User: The target is acyl carrier protein from Ignavibacteriota: MSEQKYSDLIRNFIVDNFLFGDDSQLKNDTPLFEKGIIDSTGVLELVSFIEENYKITILDDELVQDNFSSISSIEKFLQNKLNNKNS

The starting antibody Fv, numbered sequentially along each chain (H: heavy, L: light), is: VH: EVQLVESGGGLVKPGGSLRLSCAASGFTYRTPYEHWVRQTPEKRLEWVATINTVRGTTYFPDSVKGRFTISRDNAKNSLYLQMNSLRAEDTAVYYCARPGRLPDGFPTPGMGVWGQGTTVTVSS VL: DIVMTQTPLSLSVTPGQPASISCKSSQRLSLLGGGNFVNWYLQKPGQSPQLLIYYVSNRASGVPDRFSGSGSGTDFTLKISRVEAEDVGVYYCMQAGLLPYTFGGGTKVEIK

Computed backbone of the complex, before any changes:
């Protein structure tokens, strides 16, 4: 799956579930937690979506701000995670 | 100006039921999460319920899980808390709460807008 | 459940003097790096709680810059650089990092 496709899926999930379809202010580097877009319940829903759609398991020690603070961070995390899955 | 107004509180015997309502006005946006929080007579704040307004997913602490349900009427922009099998320890002022709106258009995180509260008293 | 312990239970402050309120969690609130889901609320006499600080250190809309928040891990602090009469009430911290969401027990601030 391409880097652009990961970004599109994650963006669409965030917009649909947390921004009510309004993506006008959302950028790939928008800080999701500081802006209040996602909190602890939102992270649980996002993680479930990612695990289901990409057939991976996100480990407890991977649930850190560096991996989930923005669409760009999530994209980088997924790229690394999926590269390891293929090996 | 956004406003939340709770109603439906009252006196009820243990084992009884009440349905609380939260009417919203002035919101020009939908909020992603909506909450109920209660304040006990000892002035402790306790989270009671949350609903994801898009997916309908609900969350509860163990103290009320199985007894309380949370729901929303999108047409009325109203939030509800159905409380069953009430106990003396459920006596509290119940607040509804939602994210507010920041100048950049994103919701304020957490519980940025609170109602005035409605009092529930569970007593023999 | 995460216990949020606030100290002190009450403060009596001379107007214009600083105040500091501590909130300590029973475990790290670092699910997503450093306990970032800590909010502070003020409940003025006869009113509902109102949000002051979200995500540890961000002031909510309309909150004066004399209010500031800081902290990480298990230790979080709300500071008021110069207490004014309208700051009277009960201050609560809250964590939203792990379910169930939990509040501190409150700190009553009054003018002496």
């Amino acid at each position: 799956m391409s880097e652009q496709k990961y970004s599109d899926l994650i963006r669409n999930f965030i917009v649909d579930n947390f921004l009510f379809g309004d993506d006008s202010q959302l950028k790939n580097d928008t800080p999701l937690f500081e802006k209040g877009i996602i909190d602890s319940t939102g992270v649980l829903e996002l993680v479930s979506f990612i695990e289901e759609n990409y057939k991976i398991t996100i480990l407890d020690d991977e649930l850190v701000q560096d991996n989930f603070s923005s669409i760009s961070s999530i994209e980088k995390f997924l790229q690394n995670k999926l590269n390891n899955k293929n090996s | 100006e956004v406003q939340l107004v709770e109603s439906g509180g009252g006196l009820v015997k243990p084992g009884g039921s009440l349905r609380l309502s939260c009417a919203a006005s002035g919101f020009t946006y939908r909020t992603p999460y909506e909450h109920w929080v209660r304040q006990t007579p000892e002035k402790r704040l306790e989270w009671v319920a949350t609903i994801n307004t898009v997916r309908g997913t609900t969350y509860f602490p163990d103290s009320v899980k199985g007894r309380f349900t949370i729901s929303r009427d999108n047409a009325k922009n109203s939030l509800y808390l159905q409380m069953n099998s009430l106990r003396a320890e459920d006596t509290a002022v119940y607040y509804c709460a939602r994210p507010g709106r920041l100048p950049d258009g994103f919701p304020t995180p957490g519980m940025g807008v609170w109602g005035q509260g409605t009092t529930v008293t569970v007593s023999s | 459940d995460i216990v949020m312990t606030q100290t002190p239970l009450s403060l009596s402050v001379t107007p214009g003097q600083p105040a500091s309120i501590s909130c300590k969690s029973s475990q790290r609130l670092s699910l997503l790096g450093g306990g970032n889901f800590v909010n502070w609320y003020l409940q003025k006499p006869g009113q509902s709680p109102q949000l002051l600080i979200y995500y540890v250190s961000n002031r909510a809309s309309g909150v004066p810059d004399r209010f500031s928040g800081s902290g990480s891990g298990t230790d979080f602090t709300l500071k008021i650089s110069r207490v004014e009469a309208e700051d009277v009430g009960v201050y609560y911290c809250m964590q939203a990092g792990l379910l169930p969401y939990t509040f501190g027990g409150g700190t009553k601030v009054e003018i002496k």

All structures and outcomes here are computational predictions, not measurements.

What does L:tyrosine 54 to leucine do?

Advisor: It comes out level with the starting design, which remains the current lead. The framework residue L:Tyr54 only grazes target Glu34, and leucine makes no consistent contact, so little seems to be at stake.

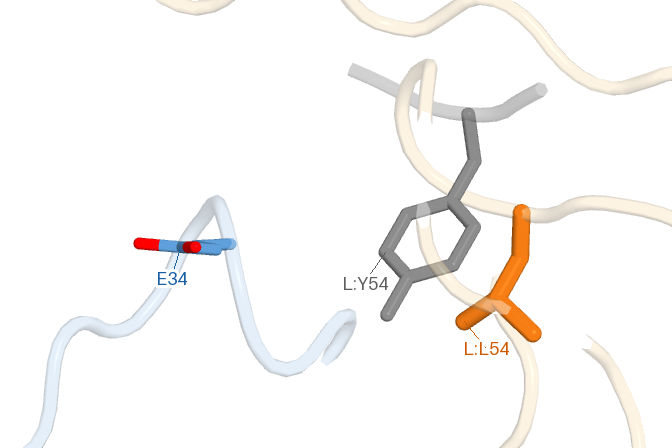
L:tyrosine 54 to leucine near target Glu34, with the old side chain gray, the new one orange and the target blue. In every panel, a dashed line is a polar contact in that particular model; some don't hold up in repeat predictions, and the text doesn't count them.

User: What about H:arginine 55 to tyrosine with H:phenylalanine 106 to arginine?

Advisor: The pair falls far behind in the prediction and is dropped. H:Arg55 rests against target Asn17, and H:Phe106 nestles among target Leu19, Gln25, Thr30, Lys35 and Ile37. A charge may suit that partly hydrophobic patch poorly, but the variant cannot be placed reliably, and neither mutation is isolated.

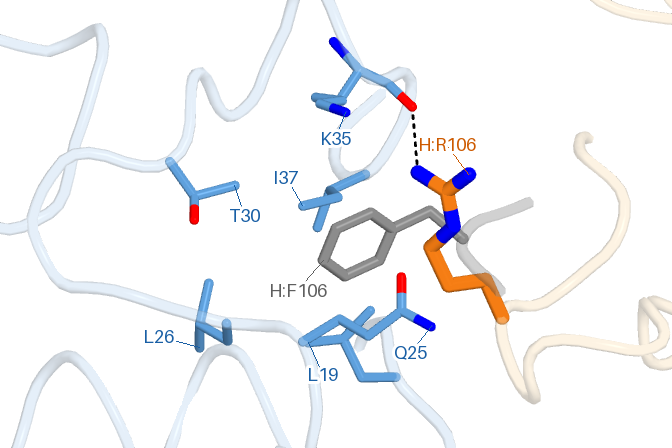
H:phenylalanine 106 to arginine, with target Leu19, Lys35 and Ile37.

User: And H:phenylalanine 106 to valine with L:phenylalanine 37 to tyrosine?

Advisor: This is expected to be a weaker binder, so the current lead stands. Valine offers less surface than H:Phe106, while tyrosine adds a hydroxyl to a ring lying against target Phe33 and Asp39. Either could matter, but the modelled arrangement is too uncertain to show new contacts.

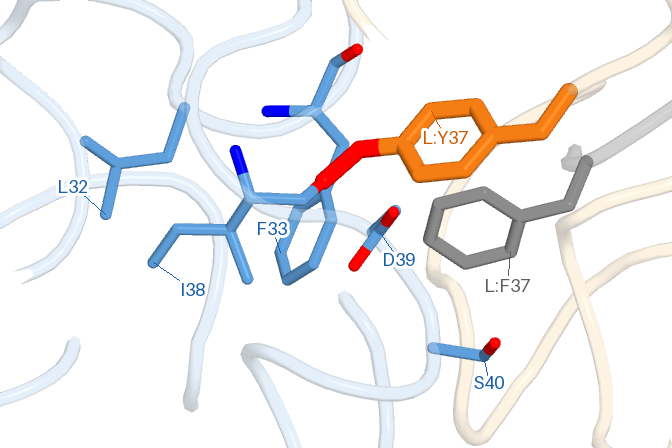
L:phenylalanine 37 to tyrosine, with target Phe33 and Asp39.

User: How does L:leucine 32 to tyrosine fare?

Advisor: The prediction is essentially unchanged, and leucine stays. It contacts target Phe33, Val43, Leu63, Val64, Gln65 and Phe68, whereas tyrosine only brushes Asp60 and Leu63. The contacts don't explain why losing that packing costs so little.

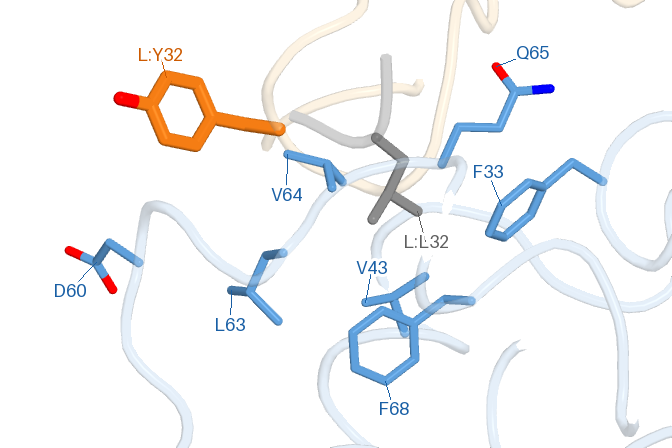
L:leucine 32 to tyrosine, with target Phe33, Asp60 and Leu63.

User: What happens with H:leucine 102 to tryptophan?

Advisor: It ties with the current lead and is set aside. Leucine skims target Lys35, and the larger ring finds no lasting partner. Elsewhere, H:Pro107 gains packing while H:Arg55 and L:Leu99 lose some.

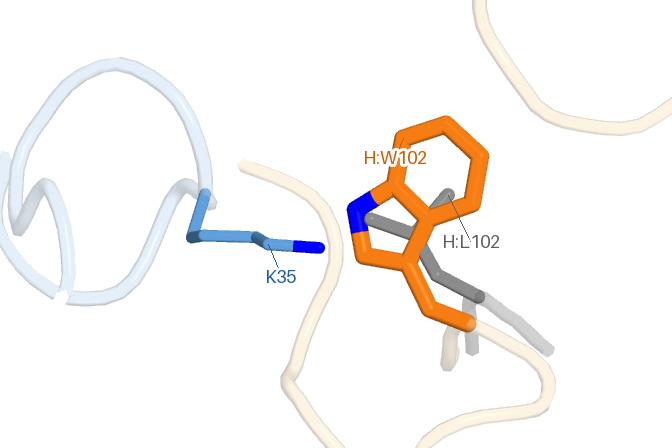
H:leucine 102 to tryptophan, with target Lys35.

User: And H:arginine 30 to leucine?

Advisor: Predicted binding is about the same, so arginine remains. Both side chains lie against target Phe20, suggesting that this contact needs hydrocarbon surface more than charge.

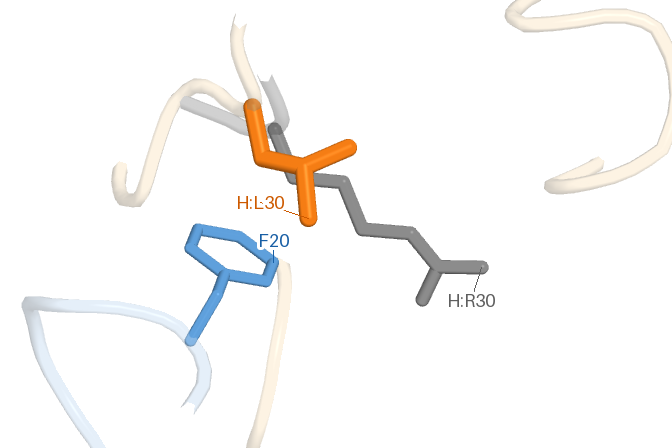
H:arginine 30 to leucine, with target Phe20.

User: What does H:aspartate 104 to glutamate do?

Advisor: It comes out even and is not kept. Aspartate forms a salt bridge with target Lys35, while the longer glutamate merely grazes target Gln25. The bridge may be dispensable, or offset by new packing from H:Tyr33 and H:Pro107.

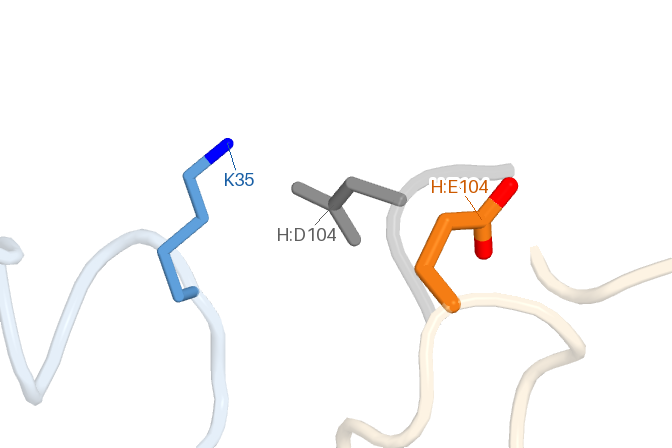
H:aspartate 104 to glutamate, with target Lys35.

User: How about H:asparagine 52 to arginine?

Advisor: This is expected to be a stronger binder and becomes the current lead. In CDR-H2, asparagine hydrogen-bonds to Glu45 on a target helix. Arginine makes a salt bridge there and also lies against target Phe18, so its charged tip and long stem probably both help. H:Tyr33 leaves Phe18 and bonds to the backbone of target Gly36, while H:Arg30 and H:Arg55 also gain hydrogen bonds.

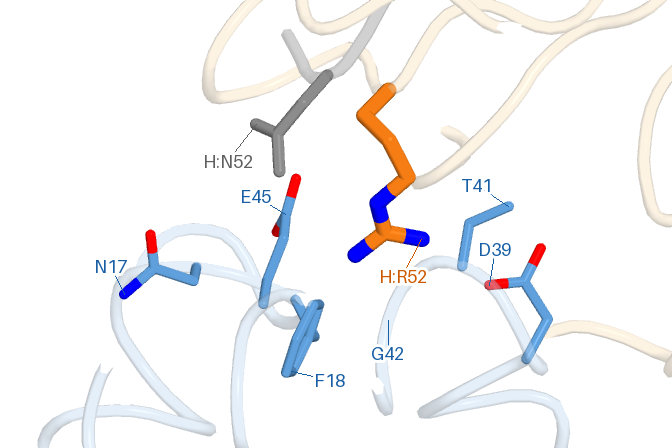
H:asparagine 52 to arginine, with target Phe18 and Glu45.

User: What about H:tyrosine 59 to histidine with L:phenylalanine 37 to serine?

Advisor: Together they come out ahead in the prediction, and both join the current lead. Histidine preserves tyrosine's packing against target Thr41, while serine largely gives up the ring's contact with target Phe33. L:Asn36 and L:Gly97 gain backbone hydrogen bonds to target Gln65 and Ser40, respectively. Smaller side chains may let the loops settle differently, but neither mutation can be credited alone.

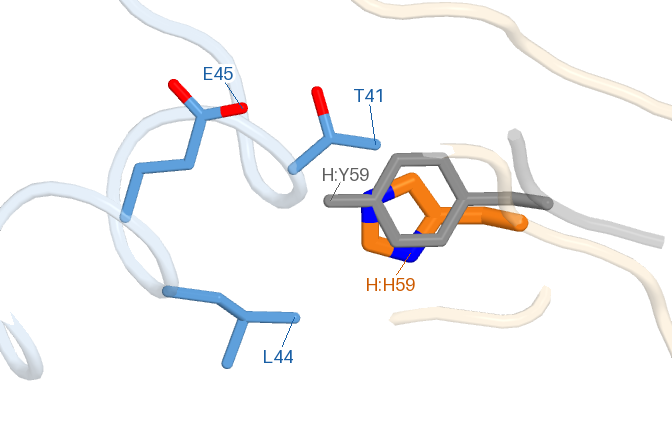
H:tyrosine 59 to histidine, with target Thr41, Leu44 and Glu45.

User: And H:proline 32 to tyrosine?

Advisor: A much weaker binder is expected, so proline stays. Tyrosine keeps proline's contacts with target Phe18 and Phe20 and adds Leu19, but H:Arg55, H:Pro109 and L:Asn36 lose contacts. Compact, rigid proline may hold CDR-H1 in a shape that suits the wider interface.

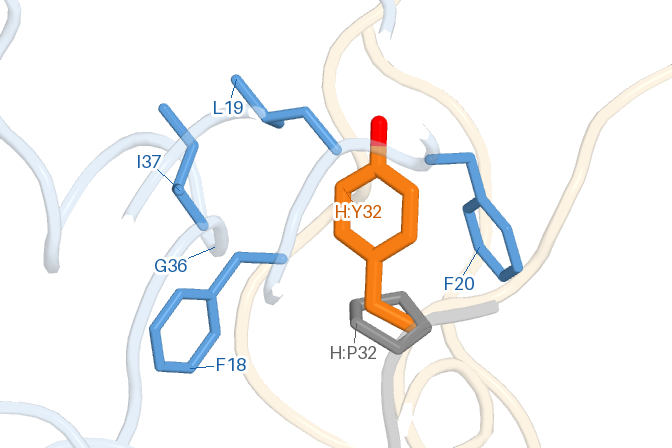
H:proline 32 to tyrosine, with target Phe18, Leu19 and Phe20.

User: How does H:leucine 102 to aspartate fare?

Advisor: It comes out behind in the prediction and is discarded. In the current lead, leucine leans on target Lys35, and aspartate replaces that with a salt bridge. However, the backbone bonds from L:Asn36 and L:Gly97 disappear. Those losses, plus the cost of stripping water from a charge, may outweigh the bridge.

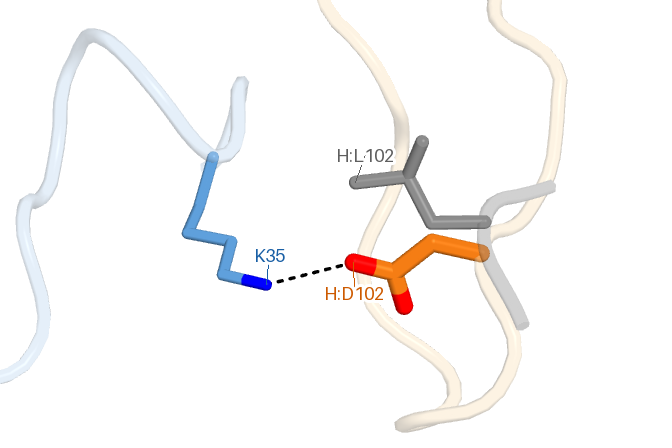
H:leucine 102 to aspartate, with target Lys35.

User: What comes of H:phenylalanine 106 to leucine with L:tyrosine 55 to threonine?

Advisor: This trial lands far behind in the prediction, and neither mutation is kept. Of phenylalanine's target partners, leucine retains only Gln25 and Ile37. L:Tyr55 packs against target Phe33 and Glu34 and hydrogen-bonds to Gln65, whereas threonine only skims the surface. Losing either broad aromatic ring could be responsible.

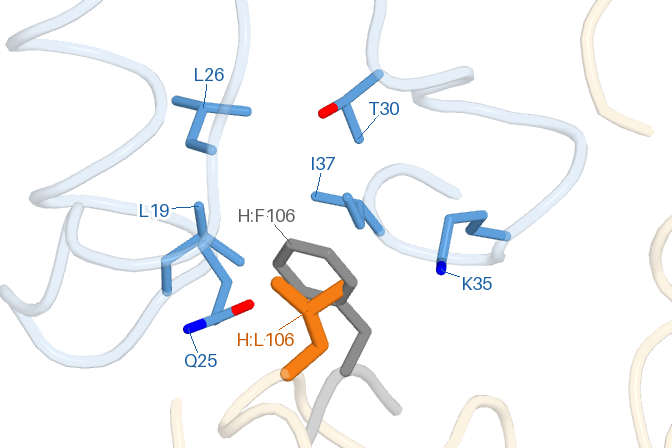
H:phenylalanine 106 to leucine, with target Leu19, Gln25 and Ile37.

User: And H:proline 107 to phenylalanine?

Advisor: The prediction puts it ahead, making it the current lead. Both residues rest against target Gly36, but phenylalanine adds main-chain hydrogen bonds with the backbone of target Lys35 and Gly36. Proline lacks an amide hydrogen and restricts the chain, so replacing it while preserving the packing plausibly helps CDR-H3 pair with this target loop.

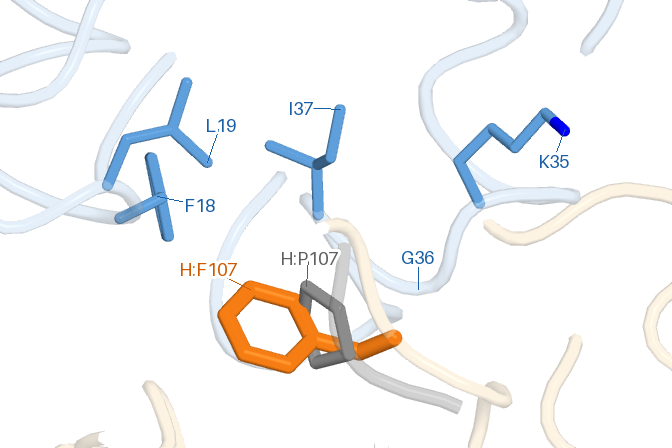
H:proline 107 to phenylalanine, with target Lys35 and Gly36.

User: What about H:tyrosine 33 to threonine with L:asparagine 58 to glutamate?

Advisor: The pair comes out level and is not adopted. Threonine loses tyrosine's bond to target Gly36, and glutamate trades a hydrogen bond with target Glu34 for a close approach of like charges. H:Arg52 may compensate through a new salt bridge to target Asp39 and a hydrogen bond to Thr41.

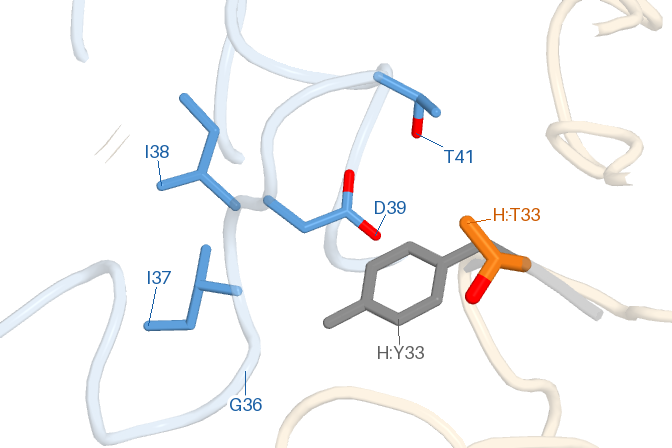
H:tyrosine 33 to threonine, with target Gly36, Asp39 and Thr41.

User: What does L:tyrosine 54 to phenylalanine do?

Advisor: The prediction hardly moves, and tyrosine stays. Either ring just brushes target Glu34, so the hydroxyl appears unimportant.

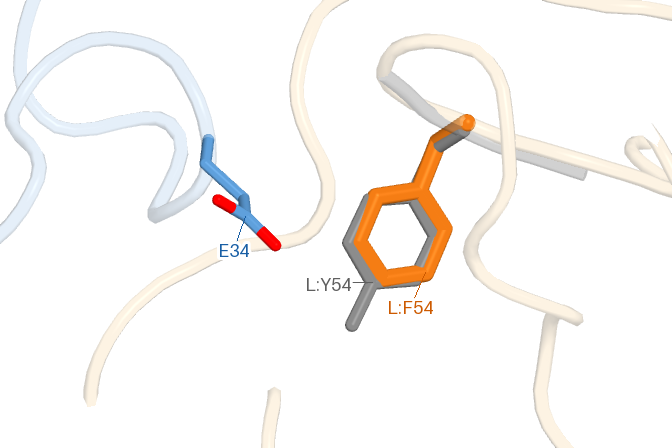
L:tyrosine 54 to phenylalanine, with target Glu34.

User: And L:glycine 35 to asparagine?

Advisor: It roughly matches the current lead, which stands. Both residues scarcely reach target Gln65. Neighboring CDR-L1 backbone bonds to target Leu63 and Gln65 vanish, perhaps balanced by L:Leu32 settling against target Ser40 and Val43.

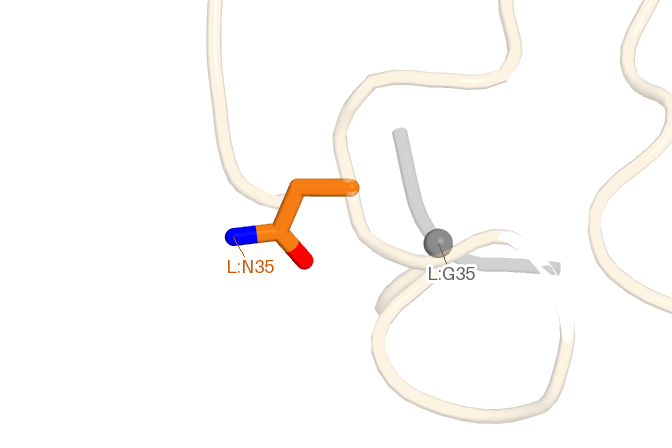
L:glycine 35 to asparagine, with the old binder overlaid on the new pose and no target residue near enough to draw.

User: How about H:phenylalanine 106 to glycine?

Advisor: It is expected to be a far weaker binder and is rejected. The ring spans target Leu19, Gln25, Leu26, Thr30, Lys35 and Ile37, while glycine barely reaches Lys35 and Ile37. Light-chain bonds to target Gln65 and Ser40 also go. This trial isolates H:Phe106 and suggests that it anchors the interface.

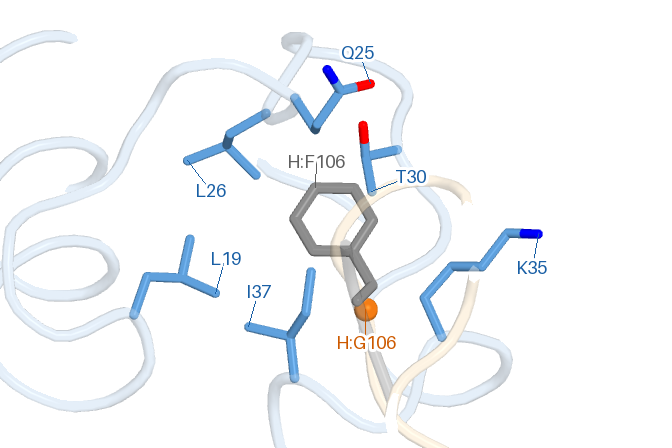
H:phenylalanine 106 to glycine, with target Leu19, Leu26, Lys35 and Ile37.

User: What happens with H:phenylalanine 107 to lysine and L:glycine 34 to valine?

Advisor: They come out far behind in the prediction and are dropped. Lysine keeps the backbone bonds to target Lys35 and Gly36 but loses the packing against Gly36. Valine presses on target Phe33, which glycine only grazes, while L:Ser30 and L:Gly97 lose backbone bonds. Lost aromatic packing or a less flexible CDR-L1 could be the cause.

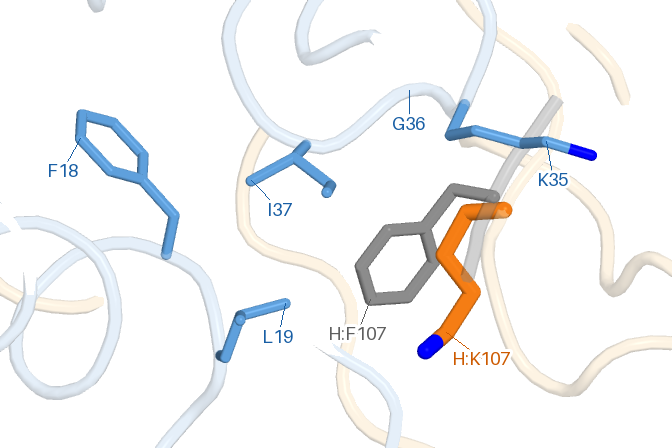
H:phenylalanine 107 to lysine, with target Lys35 and Gly36.

User: Which design is best overall, and what does this target want?

Advisor: The best combines H:Arg52, H:His59, H:Phe107 and L:Ser37, and is expected to be a far stronger binder than the start, with a confidently modelled interface: VH: EVQLVESGGGLVKPGGSLRLSCAASGFTYRTPYEHWVRQTPEKRLEWVATIRTVRGTTHFPDSVKGRFTISRDNAKNSLYLQMNSLRAEDTAVYYCARPGRLPDGFFTPGMGVWGQGTTVTVSS VL: DIVMTQTPLSLSVTPGQPASISCKSSQRLSLLGGGNSVNWYLQKPGQSPQLLIYYVSNRASGVPDRFSGSGSGTDFTLKISRVEAEDVGVYYCMQAGLLPYTFGGGTKVEIK

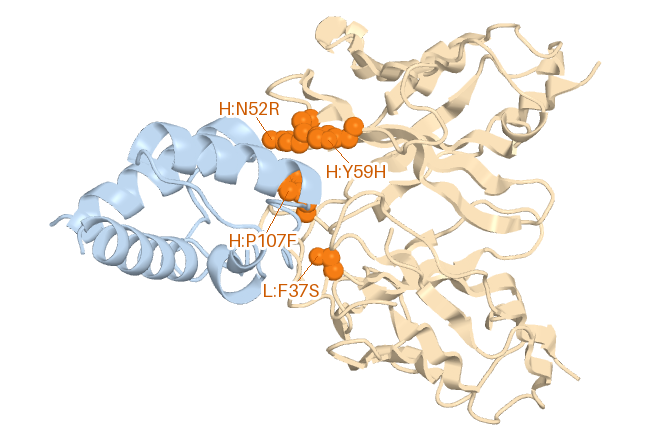
The whole final complex, with the target pale blue, the binder pale orange and side chains that differ from the start as orange spheres.

The predictions favor an aromatic anchor at H:Phe106, against the target patch around Leu19 and Ile37, with H:Phe107 pairing its backbone with target Lys35 and Gly36. They also favor a long, positive side chain at H:Arg52, reaching target Phe18 and Glu45, and compact H:Pro32 beside Phe18. H:His59 and L:Ser37 are supported only as a pair, in a design whose light-chain backbone bonds to target Ser40, Leu63 and Gln65.

They disfavor stripping the ring from H:Phe106, replacing H:Pro32 with tyrosine, or trading H:Leu102 for aspartate. Keeping aromatic L:Tyr55 and small L:Gly34 looks prudent, though that evidence comes from paired mutations. An added contact or salt bridge is not enough to improve predicted binding if it costs too much elsewhere.